# A helical minibinder on the strands and loops of a coffee protein

A proline sits just past the end of a strand in the target, offering its nonpolar ring to the aromatic side chains of a 75-residue minibinder. The target is double-stranded RNA-binding protein 4-like isoform X1 from Coffea, possibly just one domain of it.

Target sequence: MARNIVGGLQHHMYKSRLQEYTQKSCLQPPVYTIVKEGAEHSPNFRATVLVDGKKYASQGTFQRRKSAEHNAAMIALHSIQKRMNDDGCPINPKVSSILNEDTTLCKSILNEYALKMHLEHPAYYTVQPQGLIPVFASTLVLNGVNYTGGIGRNKKDAEQLAAREAIFSSLDSADSASATIMSEIIESKYKDVRAASVFLKF

Starting binder: SEQEEEIARNLAIKRDAGRNARKFARRTVELSERLERQIGSPEAQQTAIQLSHAIVFFKFYRMLFFKYGRKLAAQ

Every structure here is predicted, and every verdict on binding is computed from those structures rather than measured.

That proline is the target's Pro129, and the binder's Phe24, Phe57 and Tyr61 gather around it. Binder helix 1 follows the target loop from Pro129 to Ile133, while helix 2 lies across the neighbouring strands. All residues numbered above 75 belong to the target, and the others named below belong to the binder. Each trial changes the parent, meaning the best design so far, and is compared with it.

## The aromatic rim and the outside of helix 1

Trial 1 changes phenylalanine 60 to tyrosine, where the ring rests on the target's Val135 and Ile151. Probably, this leaves the binder holding the target about as tightly. Tyr60 keeps both partners, so the hydroxyl seems tolerated, although Ile49 loses the target's Asn146 and Leu64 loses Ile133. The parent stays.

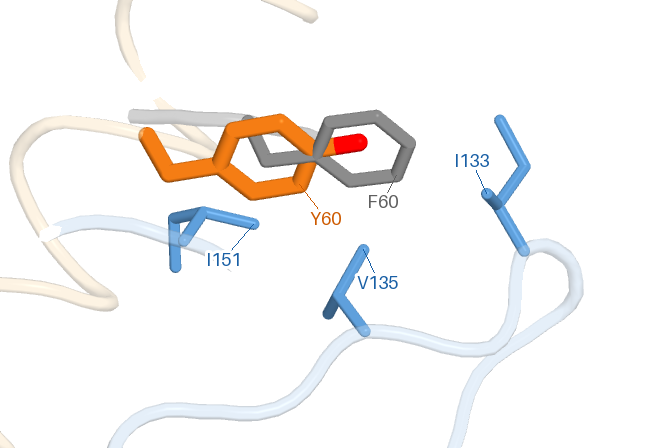
Phenylalanine 60 to tyrosine beside Ile133, Val135 and Ile151, with the old side chain gray, the new one orange and target residues blue. These views use one predicted model apiece and draw its polar contacts as dashes; some don't hold up in repeat predictions, and the text doesn't count them.

Trial 2 repeats phenylalanine 60 to tyrosine and adds arginine 22 to alanine, at a helix 1 position with no lasting target contact. Modelled in complex, this variant is seemingly a stronger binder, and both changes carry forward. Ala22 is also out of contact, and Tyr60 packs as before. Since the tyrosine alone makes little difference, the gain likely comes from adding alanine, perhaps because it favors a helix.

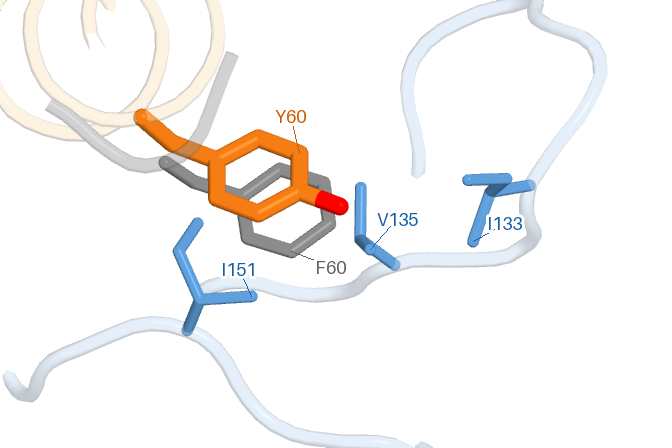
Phenylalanine 60 to tyrosine, with the target's Ile133, Val135 and Ile151.

Trial 3 changes glutamate 36 to alanine, also on helix 1 and off the interface. The predicted complex appears more stable than the parent's, and this variant becomes the parent. Ala36 gains no partner, so contacts do not explain the result.

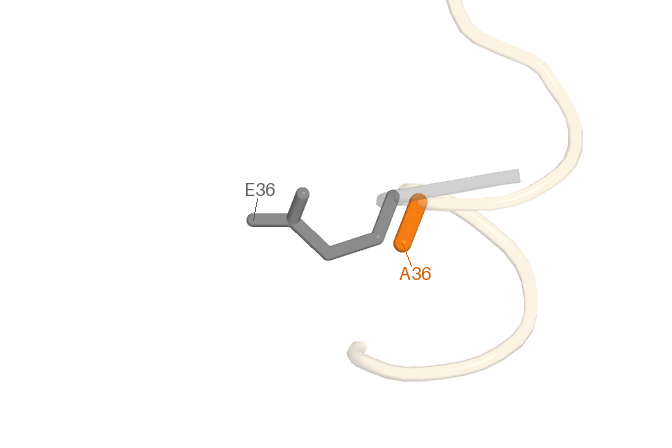
Glutamate 36 to alanine, with no target residue near enough to draw.

## Helix 2 over the strands

Trial 4 changes isoleucine 49 to asparagine and serine 52 to asparagine. In the parent, Ile49 lies against the target's Tyr125 and Thr139, and Ser52 against Thr148. If both changes are applied, binding is expected to fall sharply, so the parent stays. Asn49 hydrogen-bonds to Asn146 and Asn52 still meets Thr148, but His53 loses its bond to the Tyr125 backbone and its packing on Ala137. The new polar contact may be poor compensation for lost packing, though neither change is tested alone.

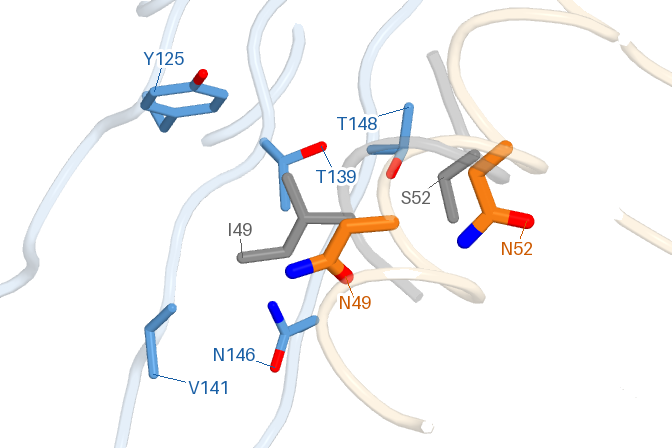
Isoleucine 49 to asparagine and serine 52 to asparagine, among the target's Tyr125, Thr139, Asn146 and Thr148.

Trial 5 changes histidine 53 to serine. The histidine nestles against the target's Val127, Ala137 and Thr139, and hydrogen-bonds to the Tyr125 and Thr139 backbones and the Thr139 side chain. Against the parent, the variant loses on predicted affinity and is set aside. Ser53 only grazes Val127, Thr139 and Thr148, while Ile49 picks up Val141. Serine can form hydrogen bonds, but is probably too short to reach these partners.

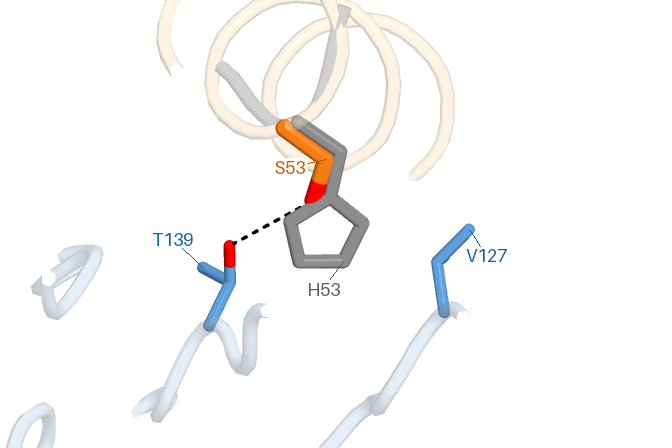
Histidine 53 to serine near the target's Val127 and Thr139, with the parent laid onto the new pose.

## Helix 1, the proline loop and the adjoining strands

Trial 6 changes leucine 11 to lysine, where the leucine has no regular partner on the target. What this produces in the model is essentially unaltered binding, and the parent stays. Lys11 has no partner either, which may be why a charge is acceptable here.

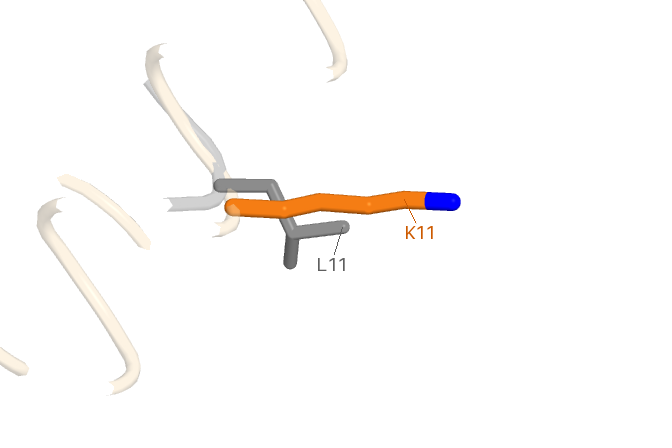
Leucine 11 to lysine, with no target residue close enough to show.

Trial 7 changes asparagine 20 to glycine and phenylalanine 57 to histidine. Asn20 hydrogen-bonds to the target's Gln130 backbone, and Phe57 sits among Val127, Pro129, Phe136, Ala137 and Ile151. The pair probably leaves the binder holding far less tightly, and is dropped. No reliable bound arrangement emerges, so new contacts cannot be read. Glycine has no side chain for the bond, and histidine is polar for such a greasy patch; either or both could be responsible.

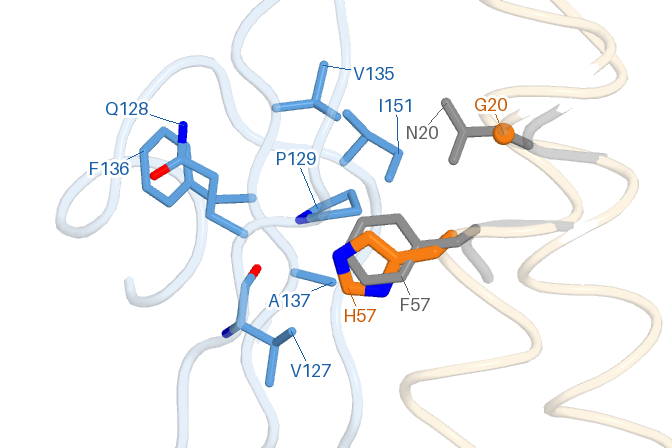
Phenylalanine 57 to histidine and asparagine 20 to glycine, laid onto the parent's pose near the target's Val127, Pro129, Phe136 and Ile151.

Trial 8 changes histidine 53 to arginine, replacing the ring that bonds to the target's Tyr125 and Thr139. The modelled variant is seemingly a much weaker binder and is not kept. Arg53 lies only against Val127, and Ile49 loses Tyr125. A long, charged, flexible chain apparently cannot reproduce the compact ring's fit.

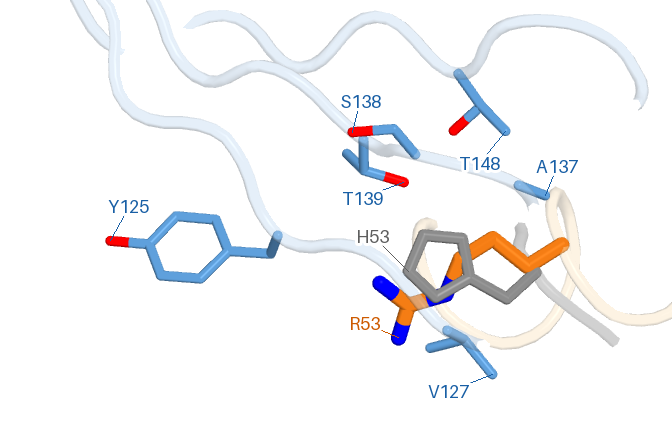
Histidine 53 to arginine, with the target's Tyr125, Val127, Ala137 and Thr139.

Trial 9 changes aspartate 16 to proline. The aspartate fits against the target's Gly131 and Leu132 and hydrogen-bonds to the Leu132 backbone. Carrying proline, the predicted complex appears far less stable, so the parent stays. Pro16 finds no lasting contact and the binder shifts. Ile13 loses Ile133, Asn20 loses Gln130 and Tyr61 loses Pro129, although Phe57 gains Val135. Proline removes the bonding side chain and, lacking an amide hydrogen, probably also distorts helix 1.

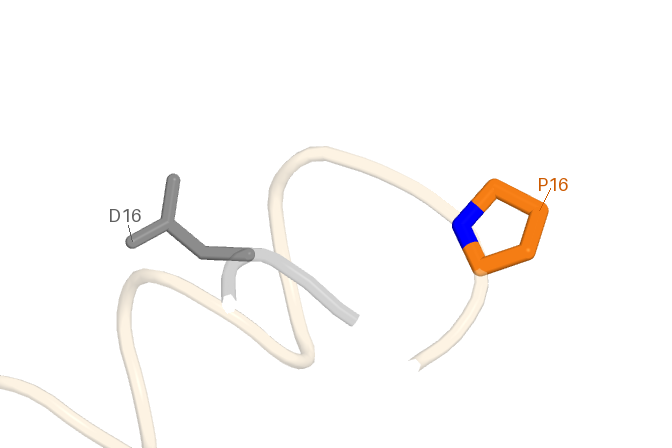
Aspartate 16 to proline, with the parent laid onto the new pose and no target residue in drawing range.

## Along both helices

Trial 10 changes alanine 17 to glycine and serine 52 to glycine. Ala17 has no consistent partner, while Ser52 rests on the target's Thr148. With these changes, computed binding drops steeply, and the parent stays. Neither glycine holds a contact, and the binder moves on the target. Glycine's flexibility may loosen the helices, but that cannot be separated from the lost Thr148 contact.

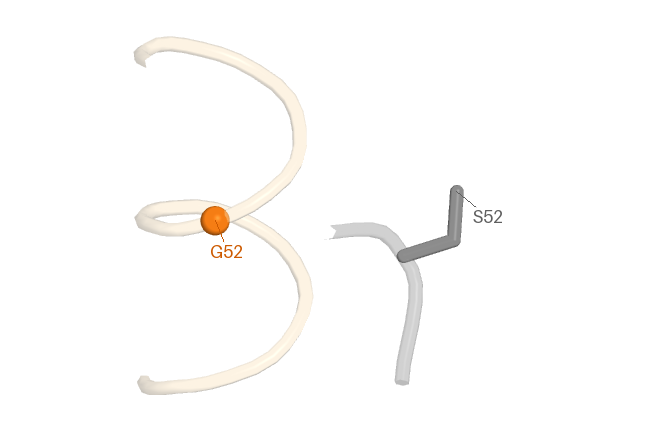
Serine 52 to glycine, with the parent laid onto the new pose and no target residue near enough to draw.

Trial 11 changes glutamine 45 to histidine and isoleucine 49 to valine. Gln45 hydrogen-bonds to the target's Asn146, and Ile49 covers Tyr125 and Thr139. The variant loses heavily on predicted affinity and is dropped. His45 keeps the bond, but Val49 reaches only Thr139, and His53 loses its bond to the Tyr125 backbone. Lost contact with Tyr125 is a plausible cause, though either change could contribute.

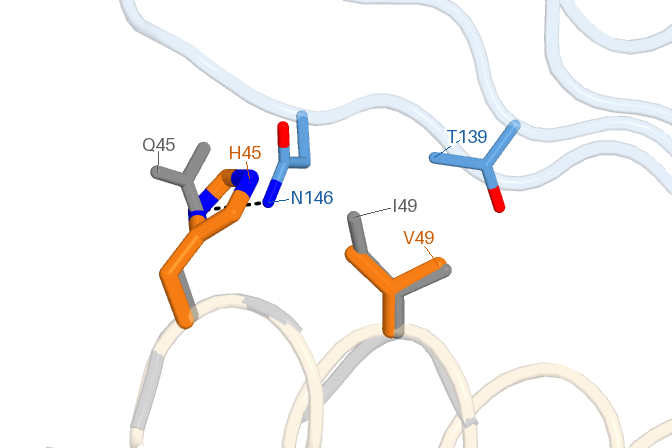
Isoleucine 49 to valine and glutamine 45 to histidine by the target's Thr139 and Asn146, with the parent laid onto the new pose.

Trial 12 changes alanine 12 to leucine, where the alanine just brushes the target's Leu132. The predicted result is about the same binding, and the parent stays. Leu12 also only brushes Leu132, so its extra bulk seems to find nothing to fill.

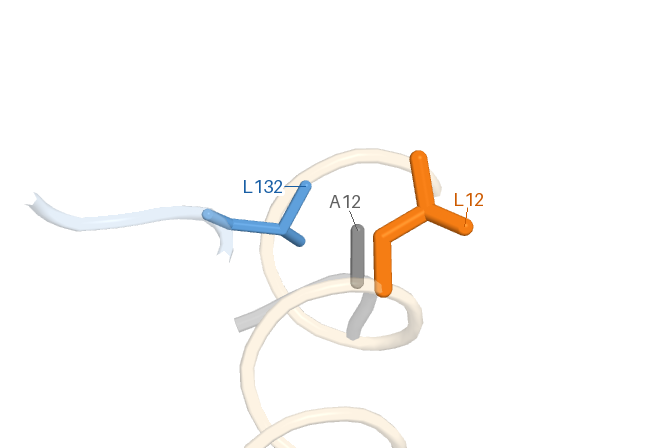
Alanine 12 to leucine beside the target's Leu132.

Trial 13 changes glutamine 45 to tyrosine and leucine 64 to valine. Gln45 bonds to the target's Asn146, and Leu64 lightly touches Ile133. Probably, the pair leaves the binder attached less tightly, and it is not kept. Tyr45 merely grazes Asn146, and Val64 has no steady partner. The missing hydrogen bond may matter, but both ends of the helix 2 contact change at once.

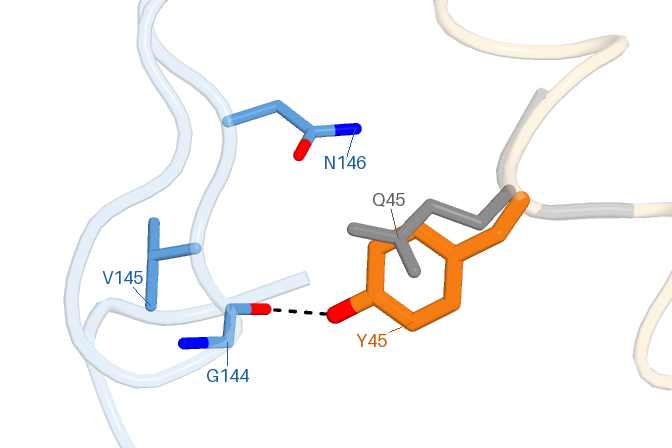
Glutamine 45 to tyrosine near the target's Gly144, Val145 and Asn146, with the parent laid onto the new pose.

Trial 14 changes glutamine 45 to methionine and isoleucine 49 to valine, revisiting the contacts with the target's Asn146, Tyr125 and Thr139. In the model this is seemingly a weaker binder, so the parent stays. Met45 skims Gly144 and Asn146 without a hydrogen bond, and Val49 again misses Tyr125. Valine may simply be too short, although it is never tested alone.

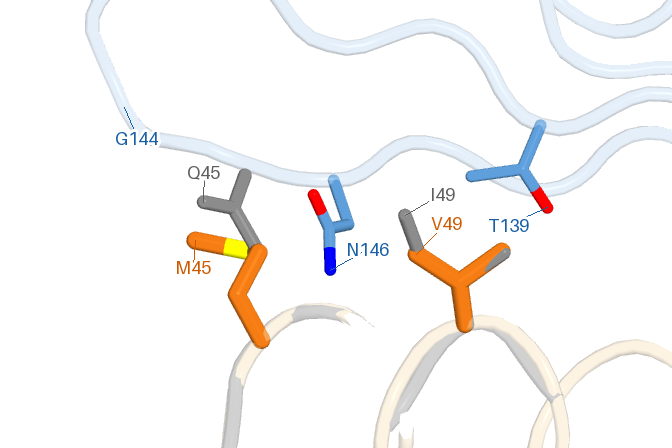
Isoleucine 49 to valine and glutamine 45 to methionine by the target's Thr139, Gly144 and Asn146, with the parent laid onto the new pose.

Trial 15 changes lysine 23 to tyrosine and glutamate 30 to arginine, at helix 1 positions without lasting target contacts. The predicted complex appears more stable than the parent's, and both changes carry forward. Neither new residue engages the target, so contacts offer no explanation. An effect on the binder's own fold or charge is possible.

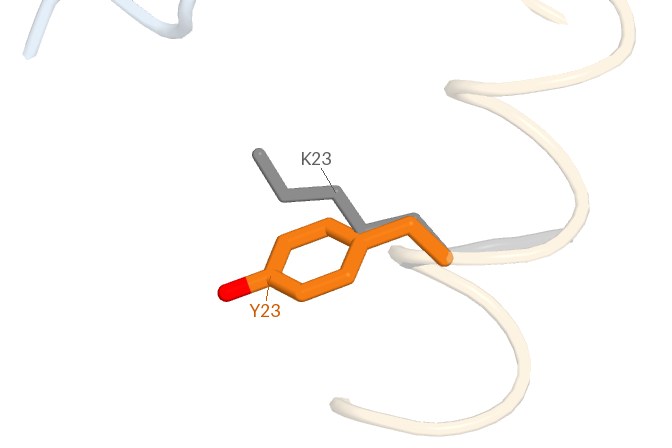
Lysine 23 to tyrosine, with no target residue close enough to show.

## Contacts with the target's backbone

Trial 16 changes isoleucine 13 to valine and aspartate 16 to asparagine. Ile13 leans on the target's Ile133, while Asp16 meets Gly131 and Leu132 and bonds to the latter's backbone. If both are applied, binding is expected to go far down, so the parent stays. Val13 only grazes Leu132 and Ile133, and Asn16 touches Leu132 without the bond. Gln45 and Ile49 also lose Asn146. A shorter side chain and a neutral hydrogen-bond acceptor may together loosen the hold on the loop.

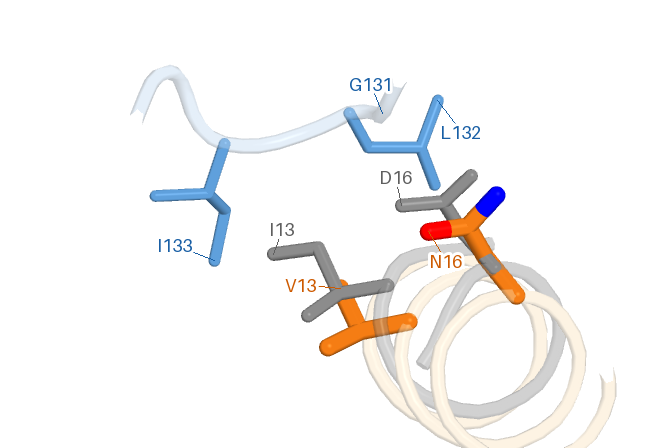
Aspartate 16 to asparagine and isoleucine 13 to valine, with the target's Gly131, Leu132 and Ile133.

Trial 17 changes histidine 53 to tyrosine, at the ring linking the target's Tyr125 and Thr139. The variant loses to the parent on predicted affinity and is set aside. Tyr53 keeps the histidine's bonds and packing and adds Ser138 and Thr148. However, the binder shifts, Gln45 loses its bond to Asn146, and Ile49 leaves Tyr125. The larger ring seems to gain contacts at its neighbours' expense.

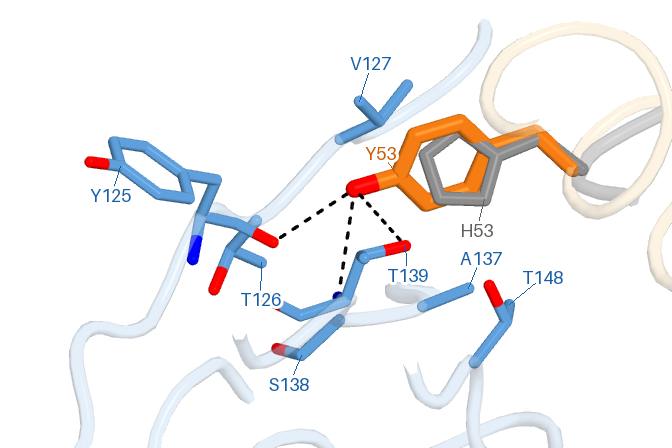
Histidine 53 to tyrosine among the target's Tyr125, Val127, Ser138, Thr139 and Thr148, with the parent laid onto the new pose.

Trial 18 changes aspartate 16 to asparagine and histidine 53 to leucine. Asp16 bonds to the target's backbone at Leu132, and His53 at Tyr125 and Thr139. What the pair produces is weaker predicted binding, and the parent stays. Asn16 rests on Leu132, and Leu53 on Val127, Ala137, Ser138 and Thr139, while Ile49 trades Asn146 for Val141. Neither new residue hydrogen-bonds to the target, which suggests that packing alone falls short at one or both positions.

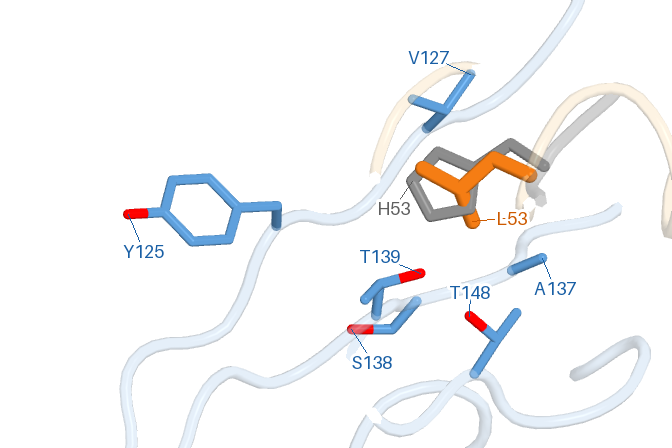
Histidine 53 to leucine, with the target's Val127, Ala137, Ser138 and Thr139.

## The whole interface

The best design is the variant from trial 15, predicted to bind far better than the start. It carries arginine 22 to alanine, lysine 23 to tyrosine, glutamate 30 to arginine, glutamate 36 to alanine and phenylalanine 60 to tyrosine.

Final binder: SEQEEEIARNLAIKRDAGRNAAYFARRTVRLSERLARQIGSPEAQQTAIQLSHAIVFFKYYRMLFFKYGRKLAAQ

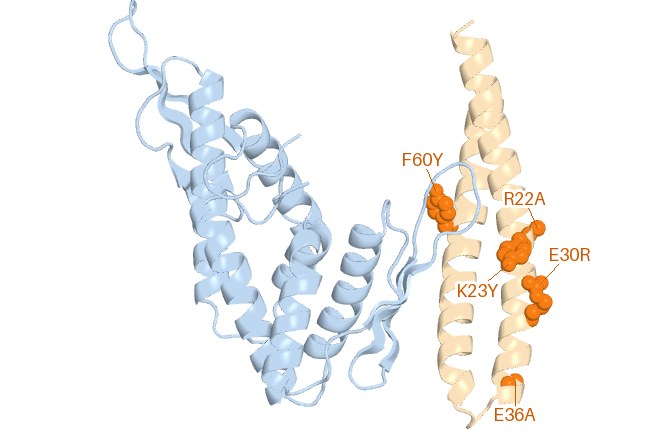
The final complex, with the target pale blue, the binder pale orange and side chains that differ from the start as orange spheres.

The predictions favor a nonpolar centre flanked by hydrogen bonds to the target's backbone. The binder's Phe24, Phe57 and Tyr61 surround Pro129, Val56 covers Ile151, and position 60 takes phenylalanine or tyrosine. On the strands, they favor a compact, hydrogen-bonding histidine at 53 over serine, arginine or tyrosine. Paired changes suggest, less firmly, keeping Phe57 hydrophobic, Ile49 long enough to reach Tyr125, Ser52 against Thr148 and Gln45 bonded to Asn146. Along the loop, they point to Ile13 for packing and to Asp16 and Asn20 for backbone bonds.

The models disfavor the variants that put proline or glycine into the helices or shorten these packing side chains. Each predicted gain involves helix 1 positions without steady target contact, so the favored approach is to preserve the binding face and vary the surface around it.